Client: The target is 30S ribosomal protein S9 from the Patescibacteria group: MPVKKQKKETVKKYYEAVGRRKTVTARARVMLGVKKEEITVNGRAFSEYFKSKEQLAIVRSPFVKTGITEFSVTLKVMGGGLQAQAVASRHAISRALVIAQPELKTILKTVDFLTRDPRKKERKKPGLKGARRAPQWSKR

The starting nanobody, numbered sequentially along its chain, is: EVQLVESGGGLVQAGGSLRLSCAASGSNVRFKGAGWYRQAPGKQRVVVASIDDDGEAYYSNSVKGRFTISRDNAKNTVYLQMNSLKPEDTAVYYCWLIKNKDDMYWGQGTQVTVSS

Structure prediction before any mutation:
């Protein structure tokens, strides 16, 4: 009998991690290899929970940056406002992905998704939005 | 704009070796991180190896001990040495490079086929 596993071998396992932003806490449970792409937040669909396209993009960004397209995520978030909750969720998902696949650490570390305060210290543009160099991953 | 070109793929017998190369061209191509992912027919792509700007390497469990990633900053090139190849390693291999948090690039891919 496996001694160290809490999950059954025949059940799809998930990877759990906690993320933080200011006073906000997010717990992510990530399942990989699931064809149905689904994110829920506090029991609700993530697109119903988060209001802005920016917040939706923040929560999805760990999957966009790593190129993972087959996943299911359950988020439990507490405290603060929606913006901080989206950032805490990104932190939680990113940490869970590194647990699941350590080889993703380089990607997630370089884009600053593994720190609690992903500051914009490399930005020099005062308040400029949308006129930036875009991510260049459109080629597979 | 950065362009990535993979090379070194091909057909090899199980137990054999291949060395993949990924050459980057374009202005200011010093990278913070690089790596390889692969995609077998009908499957999603998966990252198999990565290397950061400190030279620390990470590997998926399926390739650990058999594959070695390295980088040559003077040549703006990333390598994947693949030893003890198995039929399960058959896939299209893509390199990726990260210049900064806003700039990540992928190559066009090179086919690796491992026959038993």

Consultant: Nothing here is measured in a lab; every structure and every mutation's effect is a computed prediction.

Client: What happens with Ile98→Leu and Lys101→Arg, both in CDR3?

Consultant: The modelled interaction gets weaker, so the starting design remains the template. Its Ile98 packs against target Ile107 and Thr110, and its Lys101 against target Val111. The variant has no reliable placement, and either mutation could be responsible.

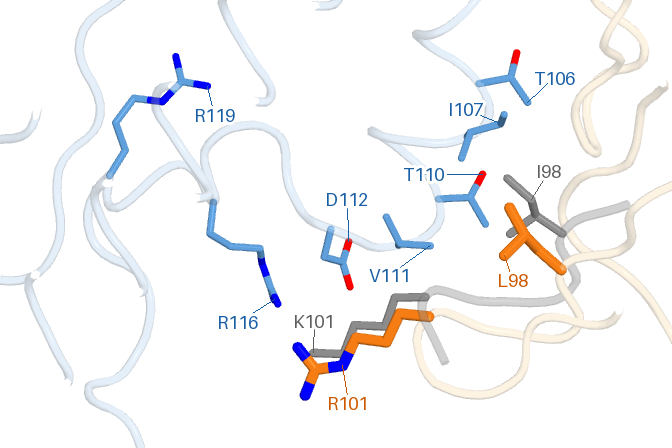
Ile98→Leu and Lys101→Arg near target Ile107, Thr110 and Val111, with old side chains gray, new ones orange and target residues blue. These views use one predicted model apiece and draw its polar contacts as dashes; some don't hold up in repeat predictions, and the text doesn't count them.

Client: What about Ala34→Trp in CDR1 with Ile98→Met?

Consultant: The modelled interaction becomes much stronger, and both mutations enter the template. Met98 keeps the contacts with target Ile107 and Thr110, while Trp34, like alanine, only grazes target Thr106. The nanobody shifts: its Asp54 gains a salt bridge to target Lys109 and its Asp52 meets Thr106, though its Gln44 loses a hydrogen bond to target Glu70. The new seating may explain the gain, but neither mutation can be credited alone.

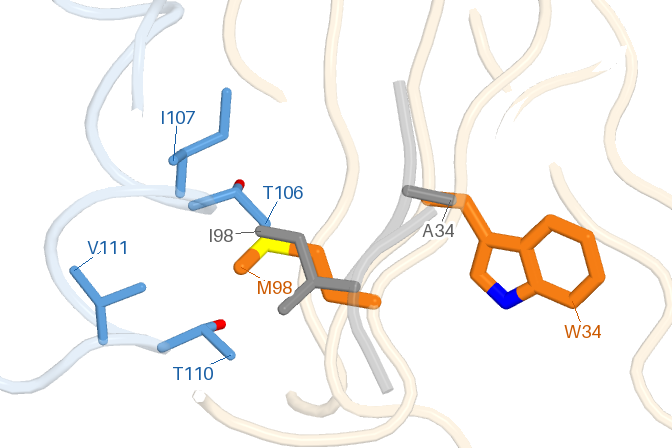
Ala34→Trp and Ile98→Met beside target Thr106, Ile107 and Thr110.

Client: And Tyr59→Arg in CDR2 with Met98→Asn?

Consultant: That pair greatly weakens the modelled interaction, leaving no dependable pose. Tyr59 only brushes target Glu103, whereas Met98 covers target Ile107 and Thr110. Short, polar asparagine probably suits that patch poorly, though the arginine may contribute.

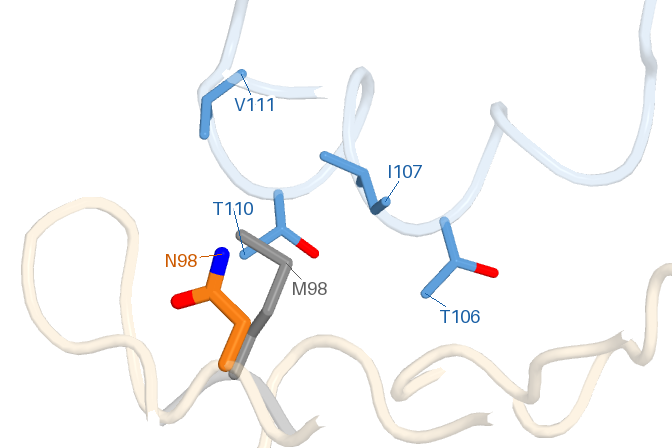
Met98→Asn, laid onto the template's pose, near target Ile107 and Thr110.

Client: How does a trial of Ser50→Thr in CDR2 and Lys101→Thr go?

Consultant: The modelled interaction is far weaker. Thr50 keeps serine's hydrogen bonds to target Thr106 and the Glu103 backbone. Thr101 still touches target Val111, and its backbone gains a hydrogen bond to target Lys65. These contacts don't explain the loss.

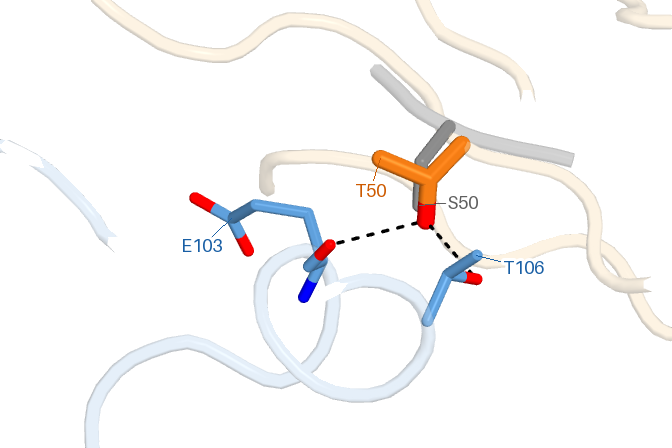
Ser50→Thr beside target Glu103 and Thr106.

Client: What does Ser50→Ile do alone?

Consultant: It weakens the modelled interaction. Isoleucine packs against target Thr106 and Ile107, but has no hydroxyl, and serine's hydrogen bonds disappear. The pose moves, breaking the salt bridges from binder Asp52 and Asp54 to target Lys109. The added hydrophobic contact apparently cannot repay those losses.

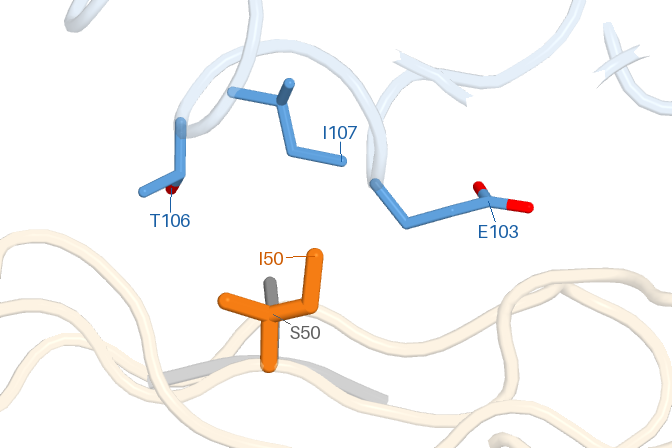
Ser50→Ile near target Glu103, Thr106 and Ile107, with the old binder laid onto the new pose.

Client: Suppose we combine Lys32→Asp in CDR1 with Lys101→Arg?

Consultant: The modelled interaction falls sharply, and no trustworthy pose emerges. In the template these lysines rest against target Thr110 and Val111, respectively. Arg101 has now appeared in two weaker variants, but never alone, so the charge reversal at 32 could equally matter.

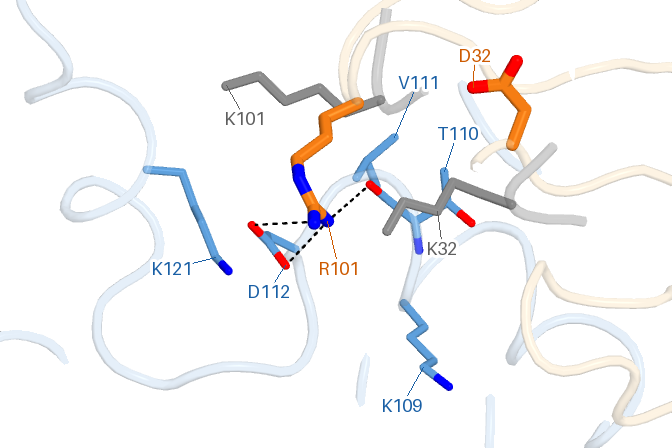
Lys32→Asp and Lys101→Arg near target Thr110 and Val111.

Client: And Lys32→Gln with Tyr58→Arg in CDR2?

Consultant: The result is a much weaker modelled interaction, with uncertain placement. Besides changing the residue against target Thr110, this removes a ring lying across target Pro102, Glu103 and Lys105. Arginine may fit that surface poorly or repel Lys105, but its effect isn't isolated.

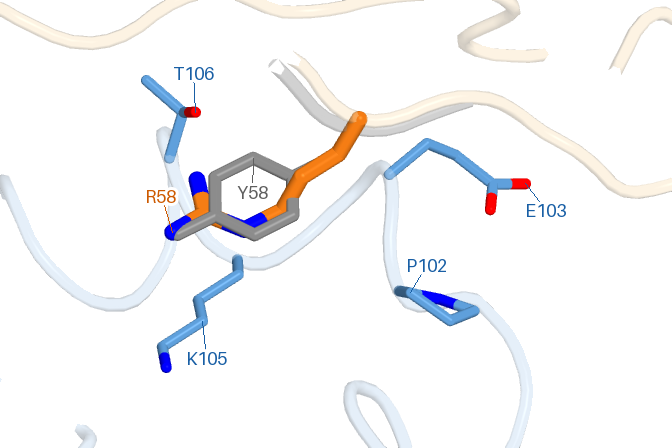
Tyr58→Arg, laid onto the template's pose, near target Pro102, Glu103 and Lys105.

Client: What comes of Ser50→Glu with Tyr59→Asp?

Consultant: A large drop in the modelled interaction, and no convincing pose. Both mutations put negative charge near target Glu103, so repulsion is plausible. Glutamate may also be too long for the spot where serine bonds to target Thr106.

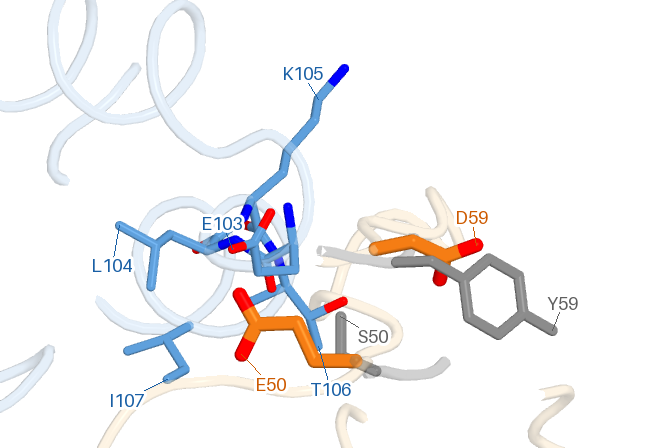
Ser50→Glu and Tyr59→Asp, laid onto the template's pose, near target Glu103 and Thr106.

Client: How about Gly33→Asp in CDR1?

Consultant: This alone makes the modelled interaction far weaker. Gly33 makes only glancing contact with target Thr106, yet the variant cannot be placed reliably. There may be little room for a side chain, or the loop may need glycine's backbone flexibility.

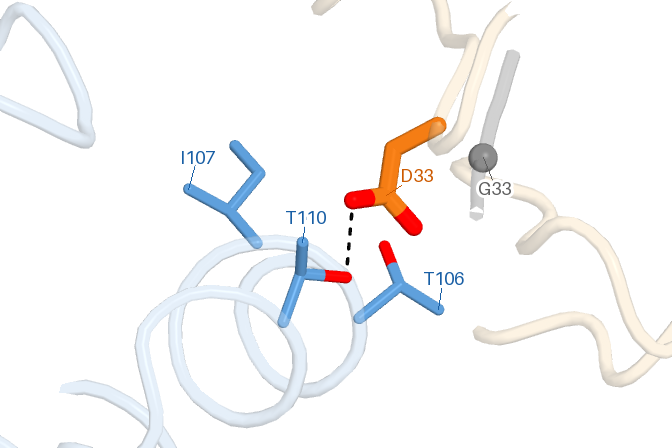
Gly33→Asp near target Thr106, Ile107 and Thr110.

Client: What follows from Ile51→Leu in CDR2 and Asp103→Asn in the binder's CDR3?

Consultant: The modelled interaction strengthens, and the template takes both. Residue 51 just skims target Thr106 before and after, binder residue 103 has no persistent target contact either way, and binder Lys32 loses its contact with Thr110. The contacts offer no explanation, so the benefit may be indirect.

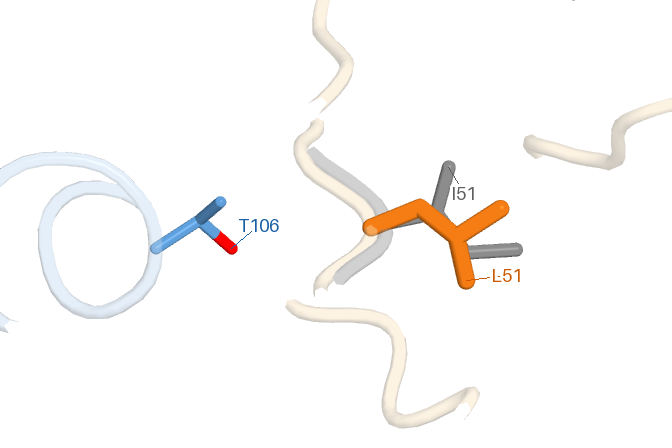
Ile51→Leu near target Thr106.

Client: And Gly33→Arg with Tyr58→Pro?

Consultant: Together they leave the modelled interaction much weaker and the pose unresolved. Arginine adds bulk where glycine skims target Thr106 and Thr110. Proline removes the aromatic cover over target Pro102, Glu103 and Lys105, and constrains the backbone. Either could be damaging.

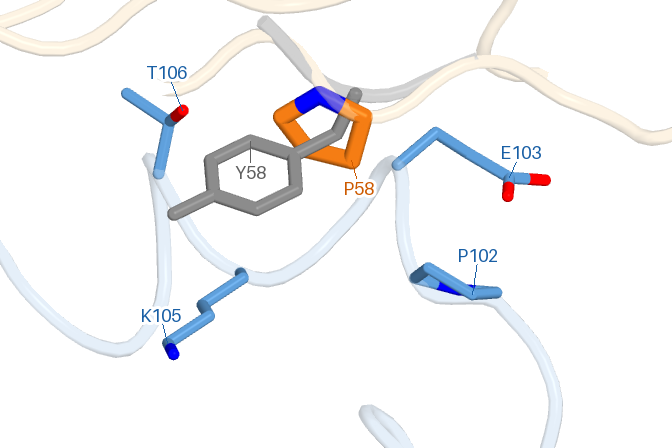
Tyr58→Pro, laid onto the template's pose, near target Pro102, Glu103 and Lys105.

Client: What about Gly33→Tyr by itself?

Consultant: The modelled interaction weakens greatly, again without a credible pose. Acidic, basic and aromatic replacements have all fared badly here, suggesting that space or backbone shape beside target Thr106 and Thr110 matters more than charge.

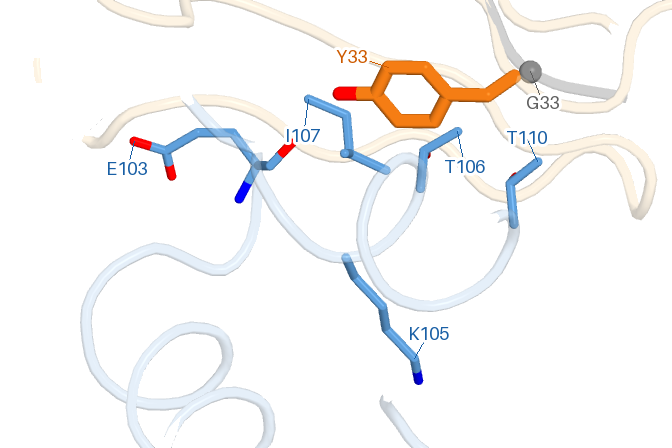
Gly33→Tyr, laid onto the template's pose, near target Thr106 and Thr110.

Client: What is the effect of Lys101→Asp?

Consultant: A far weaker modelled interaction, with no settled placement. Lysine's long chain lies against target Val111; aspartate is shorter and could be repelled by neighbouring target Asp112. Arginine and threonine also appear in weaker variants, though only this trial isolates the position.

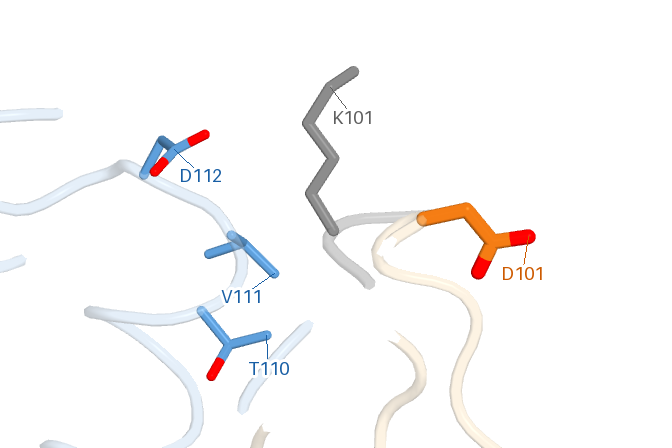
Lys101→Asp, laid onto the template's pose, near target Val111 and Asp112.

Client: And Trp96→Arg in CDR3?

Consultant: The modelled interaction gets stronger, and Arg96 joins the template. Tryptophan packs against target Thr106 and Ile107, while arginine only brushes target Lys65 and Ile107. Elsewhere, binder Asp53 gains a salt bridge to Lys109, Met98 reaches Thr106 and Met104 reaches Thr110, although binder Val47 leaves target Leu104 and Asp52 leaves Thr106. Removing the bulky ring may let the other residues settle closer.

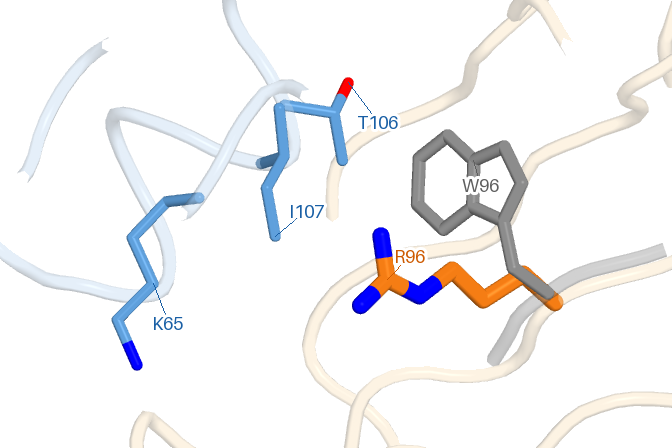
Trp96→Arg near target Lys65, Thr106 and Ile107.

Client: What happens with Lys32→Asn and Tyr58→Glu?

Consultant: They make the modelled interaction weaker, so the template stands. Residue 32 has no lasting target contact before or after. Glu58 still touches target Pro102 and Glu103 but not Lys105, which forms a salt bridge with binder Glu56 instead. Binder Ser50 also stops packing against Thr106. Losing the ring is a plausible cause, though the mutations aren't separated.

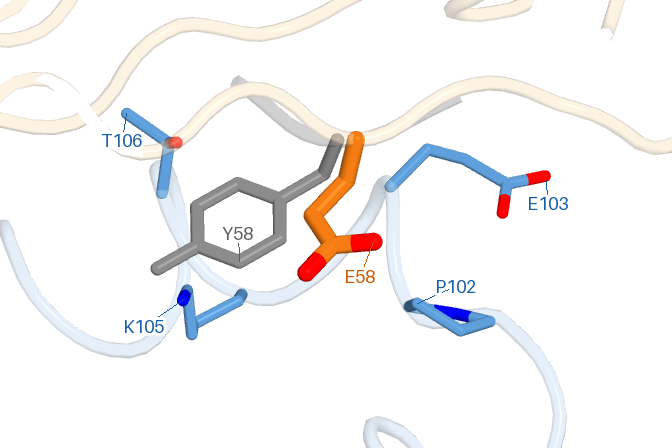
Tyr58→Glu near target Pro102, Glu103 and Lys105.

Client: Which design is best overall?

Consultant: The one carrying Ala34→Trp, Ile51→Leu, Trp96→Arg, Ile98→Met and Asp103→Asn. Its modelled interaction is much stronger than the starting design's, and its interface is confidently predicted: EVQLVESGGGLVQAGGSLRLSCAASGSNVRFKGWGWYRQAPGKQRVVVASLDDDGEAYYSNSVKGRFTISRDNAKNTVYLQMNSLKPEDTAVYYCRLMKNKDNMYWGQGTQVTVSS

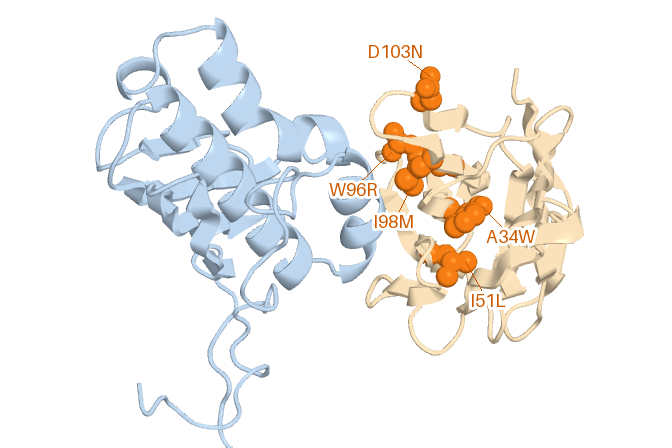
The whole final complex, with the target pale blue, the binder pale orange and side chains that differ from the start as orange spheres.

Client: So what does this target want from a binder?

Consultant: The predictions favor gripping its helical stretch from Pro102 to Val111. That means acidic binder residues at 52, 53 and 54 around target Lys109, and a small serine at 50 bonding to Thr106 and the Glu103 backbone. Flexible, hydrophobic methionines at 98 and 104 cover target Ile107 and Thr110, tyrosine at 58 lies over Pro102, Glu103 and Lys105, and lysine at 101 meets Val111. In the binder's framework, Val47 and Ser60 touch Glu103, and Gln44 bonds to target Thr69.

They favor keeping Gly33, and prefer arginine to tryptophan at 96 despite its lighter contact. They disfavor isoleucine at 50 and aspartate at 101. On the less certain evidence of paired mutations, they also disfavor other larger residues at 50, asparagine at 98 and losing the ring at 58.